Reshaping a nanobody against ribosomal protein uL24

The starting design was a nanobody (VHH) modelled across the strands and neighboring loops of large ribosomal subunit protein uL24, from an unclassified Candidatus Sumerlaeota. All structures and binding effects here came from computation, not from laboratory measurement.

Target: MASRIRKGDLVYVASGDDKGVTGRVLTVLPREGKAIVEKVNMVTKHRRARGRGQVGGMVTQEAPIHLSKLALVDPKTSQPVRIRWEIRPDGTKARLSKKSGATI

Starting nanobody: QVQLQESGGGLVQAGGSLRLSCKASGITLSRYTVTWYRQAPGKERELVALILNTGVTDTVDSVKGRFTISRDNVQNTVYLEMNNLKPEDTAVYYCNARSFREMEQYWGQGTQVTVSS

Predicted starting complex, target first:
């Protein structure tokens, strides 16, 4: 169950309204093909008042973004990166930079 | 014309502190990912710390707890606060600014940090 984008990755938005914005992946939503990325795809939601005398308000939070809009940043070089897969002896998949061969 | 100017390097004894600055002209650093690299003699250049255009920061394990990256948007300057310096931190430190929107980058000229034992 290896994914191109994982929790903790550095990414940038490669297309769409948020193009160029960078962030860290907070979580991946594999069934939806999306991720939540810190400070990326910020939306404002209206919070309702929770009882008599409480004031509702506006809350800004990260909305899920399609994985297809995200690209990896190599955390060791801060460069854009494309990956290839290598299967480790323990059966897990390693992500390697296509350009340098280095483990991401 | 875009320029990145590093400053704040010098000679310091082990255990000491320095603050490096990367001041930019011609670009607004808050729109860029700004990265400090270092290169010691005979070694490859390595990433030390970065600050994303969103303000998220990261540092490599070898300097965690000792180095802190920050940005001052008013001064258009990114800082690297270096504490508890070790001889192994001796290197030329470079500032890099990369835009993932325009796919462009700029380099400073570097500032020497020398840590004596």
């Amino acid at each position: 169950m290896a994914s191109r984008i994982r929790k903790g990755d550095l990414v940038y938005v490669a297309s769409g309204d948020d193009k160029g914005v960078t962030g860290r992946v907070l979580t991946v939503l594999p069934r939806e093909g999306k991720a939540i990325v810190e400070k990326v795809n910020m939306v404002t939601k209206h919070r309702r008042a929770r009882g008599r005398g409480q004031v509702g308000g506006m809350v800004t939070q990260e909305a899920p973004i399609h994985l297809s809009k995200l690209a990896l940043v190599d955390p060791k070089t801060s460069q854009p990166v494309r990956i290839r897969w290598e299967i480790r002896p323990d059966g897990t998949k390693a992500r390697l930079s296509k350009k340098s061969g280095a483990t991401i | 014309q875009v320029q990145l100017q590093e400053s704040g390097g010098g000679l310091v004894q082990a255990g000491g502190s320095l603050r490096l600055s990367c001041k930019a002209s011609g670009i607004t650093l808050s729109r860029y990912t700004v990265t400090w690299y270092r290169q010691a003699p005979g070694k490859e250049r390595e990433l030390v710390a970065l600050i994303l255009n969103t303000g998220v920061t990261d540092t490599v394990d070898s300097v965690k707890g000792r180095f802190t990256i920050s940005r001052d948007n008013v001064q258009n300057t990114v800082y690297l606060e270096m504490n508890n310096l070790k001889p192994e931190d001796t290197a030329v430190y470079y500032c890099n600014a990369r835009s993932f929107r325009e796919m462009e980058q700029y380099w400073g000229q570097g500032t020497q940090v020398t840590v004596s034992s």

Numbering runs sequentially along each chain, without an antibody scheme. The binder's CDR2 lay along the target's strands: L50 touched L10, L52 covered T22 and G23, and N53 and T54 hydrogen-bonded to the backbone there. Nearby, binder V56 met target E38, and binder D58 formed a salt bridge with target R24. From CDR3, F100 rested against target Y12, T22, V73 and P80, while R101 reached the backbone of K19. Binder T35, Y37 and L47 held the target's K76–S78 loop. Each trial made paired swaps in the best design so far, the parent.

Trial 1. From what the model said, T54Q/F100V likely weakened binding greatly. No reliable pose emerged, so only the old contacts offer clues. Valine is too small to span the hydrophobic patch under binder F100, and glutamine may have overshot the target T22 backbone that T54 had bonded.

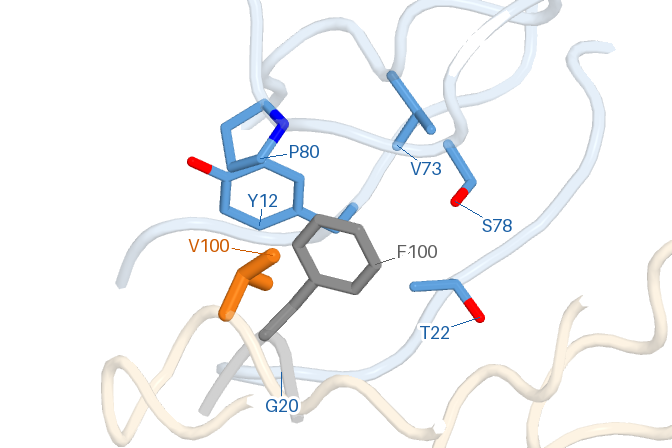
F100V overlaid on the parent's pose near target Y12, T22, V73 and P80, with the old side chain gray, the new one orange and target residues blue. In every panel, a dashed line is a polar contact in that particular model; the text goes by what most predictions agree on, which may be fewer bonds.

Trial 2. With L50S/R101S, predicted affinity dropped sharply, and the binder could not be placed with confidence. Serine would offer little to target L10 at position 50, and at 101 it probably fell short of the target K19 backbone.

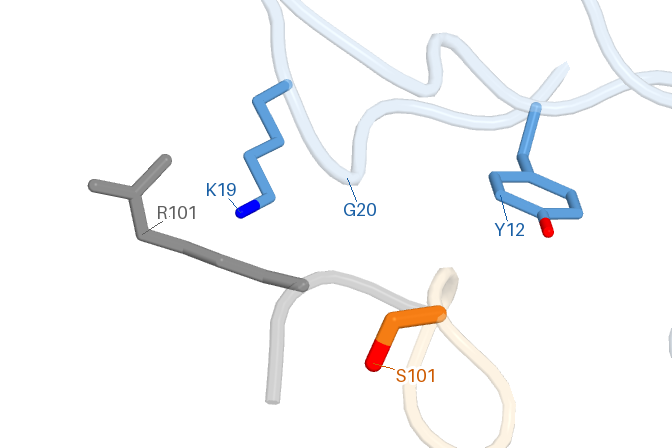
R101S overlaid on the parent's pose beside target Y12, K19 and G20.

Trial 3. The computed effect of F100M/R101E was strongly unfavorable, leaving the pose uncertain. Methionine kept binder position 100 hydrophobic but gave up the flat, rigid ring. Glutamate cannot donate a hydrogen bond to a backbone carbonyl, which was presumably arginine's role at target K19.

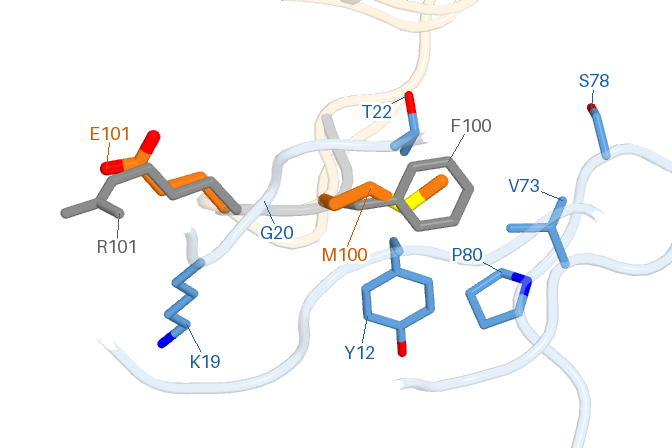
F100M/R101E on the parent's pose, with target Y12, K19, T22, V73 and P80.

Trial 4. L50D/V56Y was predicted to make a much poorer binder, with no dependable placement. Aspartate brought a charge toward the target's nonpolar L10, and tyrosine may have crowded target E38. Either could have been responsible.

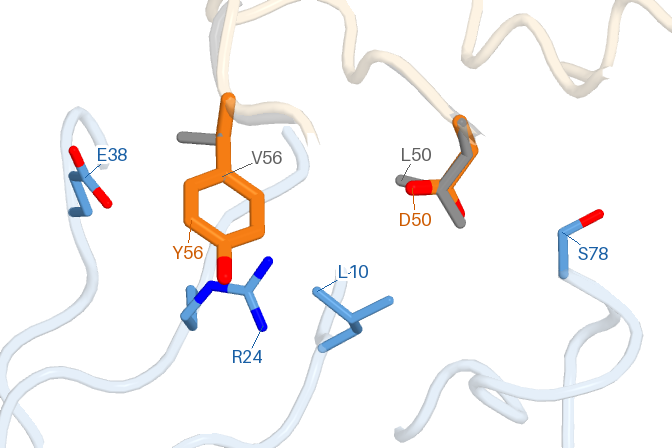
L50D/V56Y on the parent's pose, near target L10, R24, E38 and S78.

Trial 5. Think of L52H/R101D as a large predicted downgrade. The model found no convincing pose. Binder L52 had lain close against target T22 and G23, where a polar ring may fit badly, and aspartate again removed the donor facing target K19.

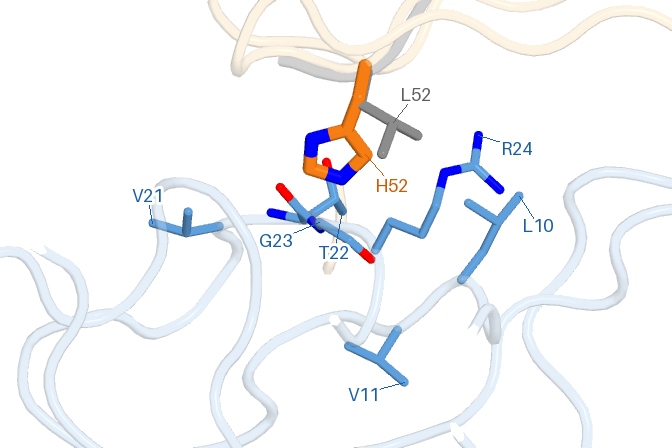
L52H overlaid on the parent's pose beside target L10, T22 and G23.

Trial 6. Following L50E/N53R, the nanobody was expected to bind far less tightly, and its position became unclear. The compact amide of binder N53 had bonded to the target backbone at G20 and T22, a geometry arginine seems too long to copy. Glutamate also put a charge near target L10.

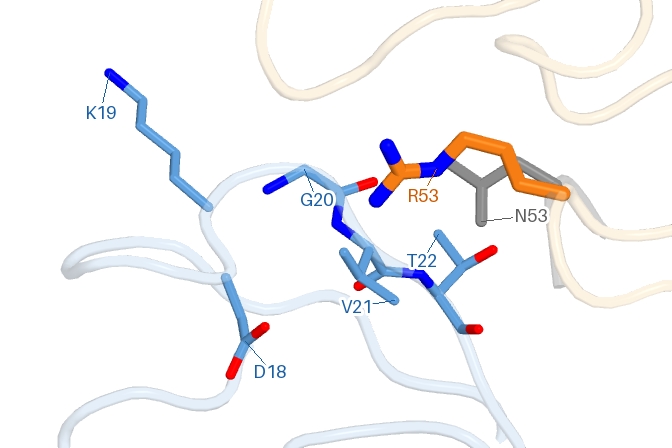
N53R on the parent's pose, alongside target K19, G20, V21 and T22.

Trial 7. According to the model, L52H/N53D likely cut binding severely, again without a trustworthy pose. Aspartate matches asparagine's size but lacks its hydrogen-bond donor, which the target backbone may require. Histidine at binder position 52 could equally have done the damage.

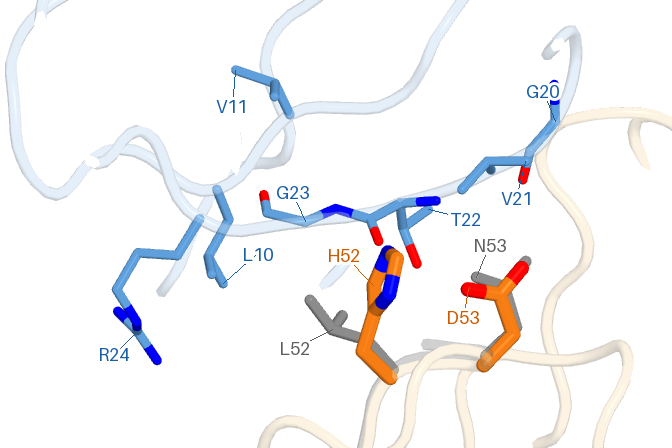
L52H/N53D on the parent's pose, near target L10, G20, T22 and G23.

Trial 8. With L29V/T33V, predicted affinity rose, and this design became the parent. Binder T33 had only grazed target T22, whereas V33 sat against it. Trading a hydroxyl for a methyl plausibly improved that fit. Binder F100 also picked up target G20 and M103 picked up Y12, while L47 lost S78. Position 29 made no lasting contact with either side chain, so its share is unknown.

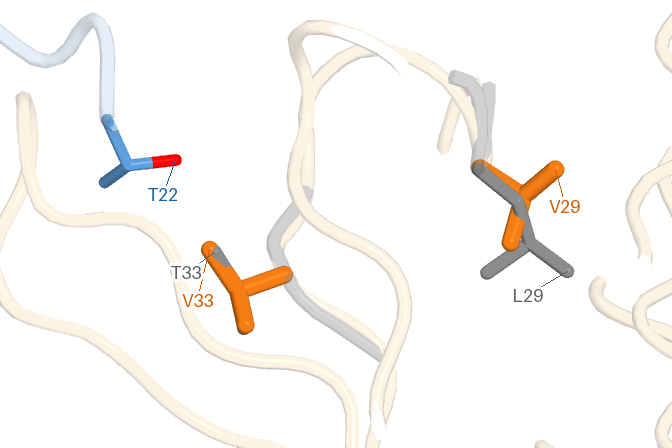
L29V/T33V shown with target T22.

Trial 9. The computed effect of L50V/N53Y was heavily unfavorable, and no clear pose survived. Binder L50 only brushed the target in this parent. That made the bulky ring replacing N53's backbone-bonding amide the likelier cause, though the two were not separated.

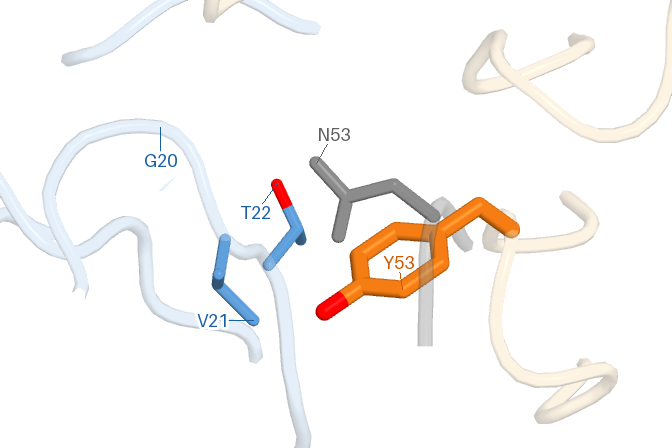
N53Y beside target G20, V21 and T22.

Trial 10. T35Y/F100L came out as a probably much weaker binder in the prediction, with its placement unresolved. Binder T35 had made a close hydrogen bond to target S78, leaving perhaps no room for tyrosine. Leucine would cover less of the target patch than F100 had.

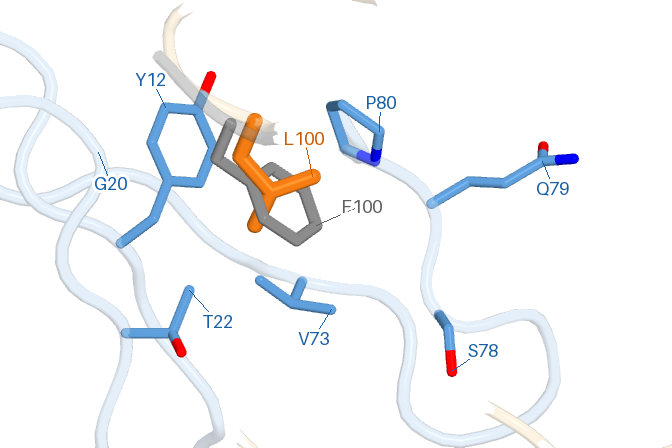
F100L on the parent's pose, among target Y12, G20, T22, V73 and P80.

Trial 11. L52Y/F100L amounted to a steep downgrade in modelled binding, with no settled pose. The binder again lost its ring at 100, while a larger side chain had to fit where L52 had touched target L10, T22 and G23.

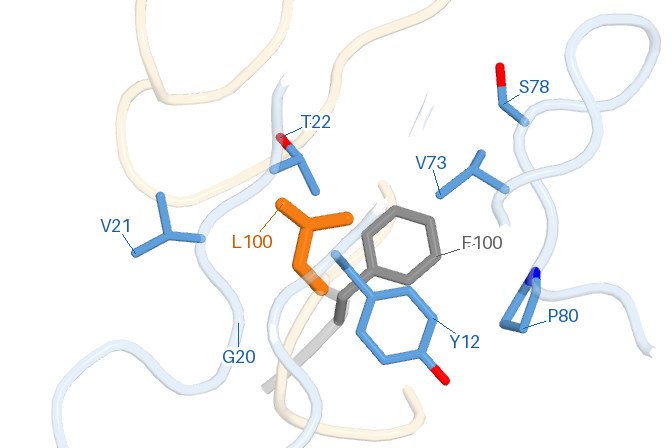
F100L overlaid on the parent's pose near target Y12, T22, V73 and P80.

Trial 12. Following V56N/E104D, the nanobody was expected to bind more tightly, and both swaps were carried forward. Binder V56 had simply leaned on target E38. Asparagine, able to donate and accept, hydrogen-bonded to both E38 and K39, and the binder's T54 backbone gained a bond to K39. This may have outweighed the bonds N53 and T54 lost to target T22 and the contact L52 lost with G23. Position 104 had no steady target contact before or after.

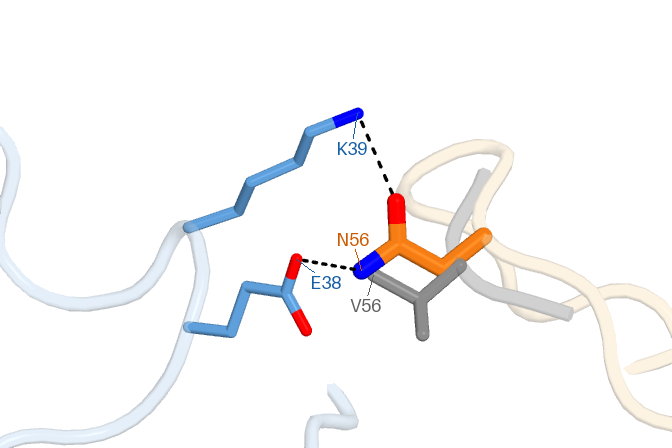
V56N beside target E38 and K39.

Trial 13. By the model's account, D58Y/R98Q likely reduced binding drastically, leaving no credible pose. Tyrosine removed the negative charge paired with target R24. Glutamine offered less surface than binder R98 had laid against target Q79 and P80.

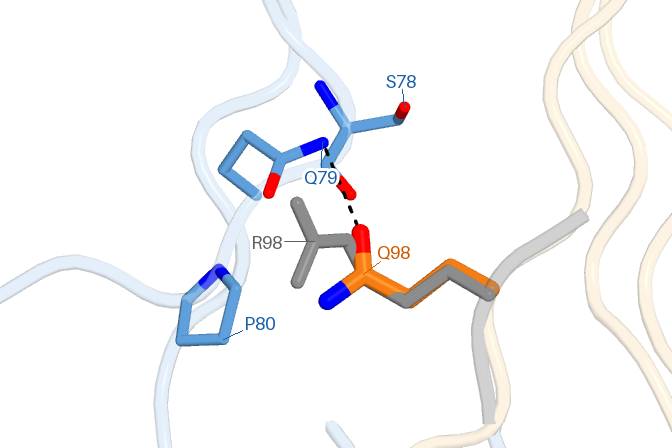
R98Q near target S78, Q79 and P80.

Trial 14. With L50A/R101Y, predicted affinity fell steeply and the pose became doubtful. A rigid tyrosine probably could not follow arginine's path to the target K19 backbone. Alanine removed little direct contact, although binder L50 may have supported its neighbors.

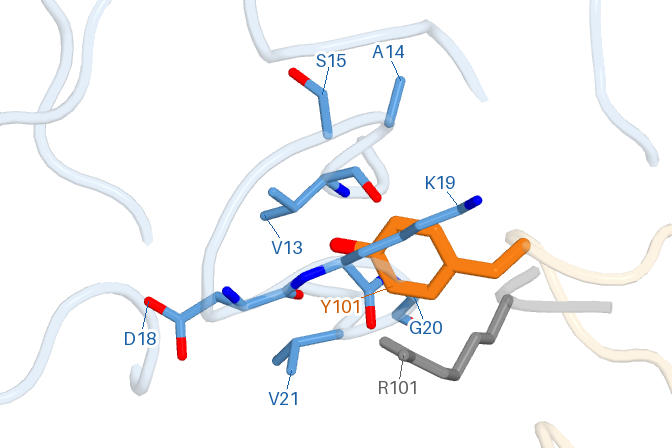
R101Y on the parent's pose, near target S15, D18, K19 and G20.

Trial 15. The computed effect of N53F/D58F was very unfavorable, and the model could not position the binder reliably. Phenylalanine could supply neither N53's hydrogen bonds to the target backbone nor D58's salt bridge to target R24.

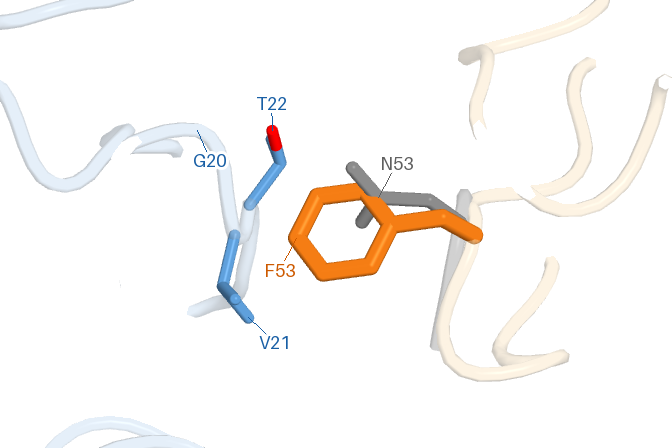
N53F on the parent's pose beside target G20, V21 and T22.

Trial 16. L52Y/T54Q was predicted to be a far worse binder, although it kept a pose. Binder Y52 added contact with target G23, and Q54 touched V21 and bonded to the K39 backbone. Farther away, binder T35 lost target S78 and Y37 lost its bond to the T77 backbone, while Y37 and R98 gained bonds to S78. The larger side chains may have shifted the grip on that loop, but the contacts hardly explain so large a drop.

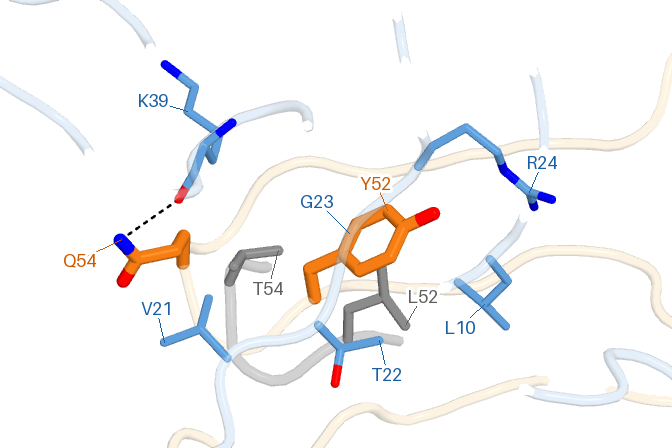
L52Y/T54Q with target L10, V21, T22, G23 and K39.

Trial 17. Think of N56I/R98F as a predicted upgrade, and both swaps were kept. Binder I56 gave up asparagine's hydrogen bonds and rested against target E38, so those bonds were apparently dispensable. F98 met target Q79 and P80 as arginine had, perhaps more snugly, since aromatic rings stack well on proline. Binder Y37 bonded to target S78, L52 regained G23 and N53's backbone bonded to T22, while L52 lost L10 and T54 lost its backbone bond to K39. Neither swap could be credited alone.

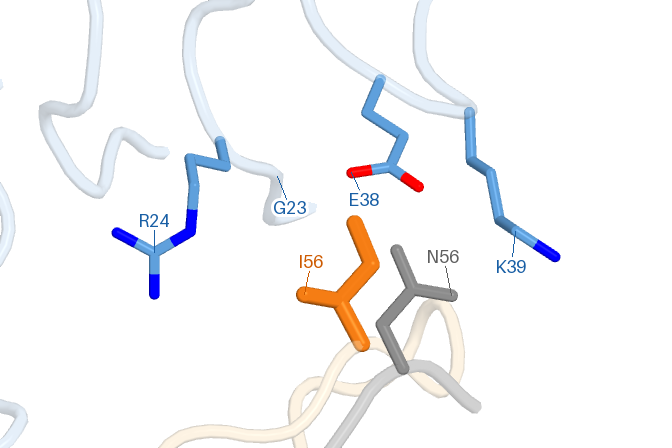
N56I near target G23, R24, E38 and K39.

That design was the best overall. It carried L29V/T33V/V56I/R98F/E104D, had a confidently modelled interface, and was predicted to bind far better than the start.

Final nanobody: QVQLQESGGGLVQAGGSLRLSCKASGITVSRYVVTWYRQAPGKERELVALILNTGITDTVDSVKGRFTISRDNVQNTVYLEMNNLKPEDTAVYYCNAFSFREMDQYWGQGTQVTVSS

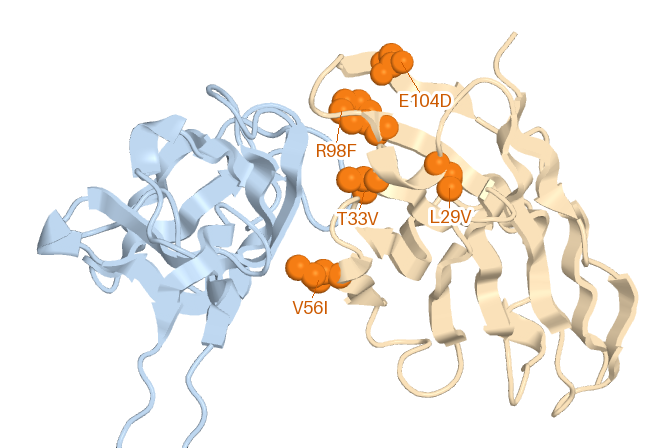
The whole final complex, with the target pale blue, the binder pale orange and side chains that differ from the start as orange spheres.

The predictions favored hydrophobic cover over the target's Y12, T22, V73 and P80, supplied by binder F100 and flanked by V33, F98 and M103. Around it they favored well-placed polar groups: N53 and T54 at the target's G20–T22 backbone, R101 at the K19 backbone, D58 opposite R24, and T35 and Y37 at the T77–S78 loop. Binder position 56 accepted modestly sized side chains, polar or nonpolar, beside target E38.

Because swaps came in pairs, the cautions are inferences. The predictions argued against losing the ring at binder position 100, the amide at 53, the arginine at 101 or the acid at 58, and against adding bulk at 35, 52 or 54. Every design that replaced L50 also fared badly, so leucine remained the safer choice there despite its light contact.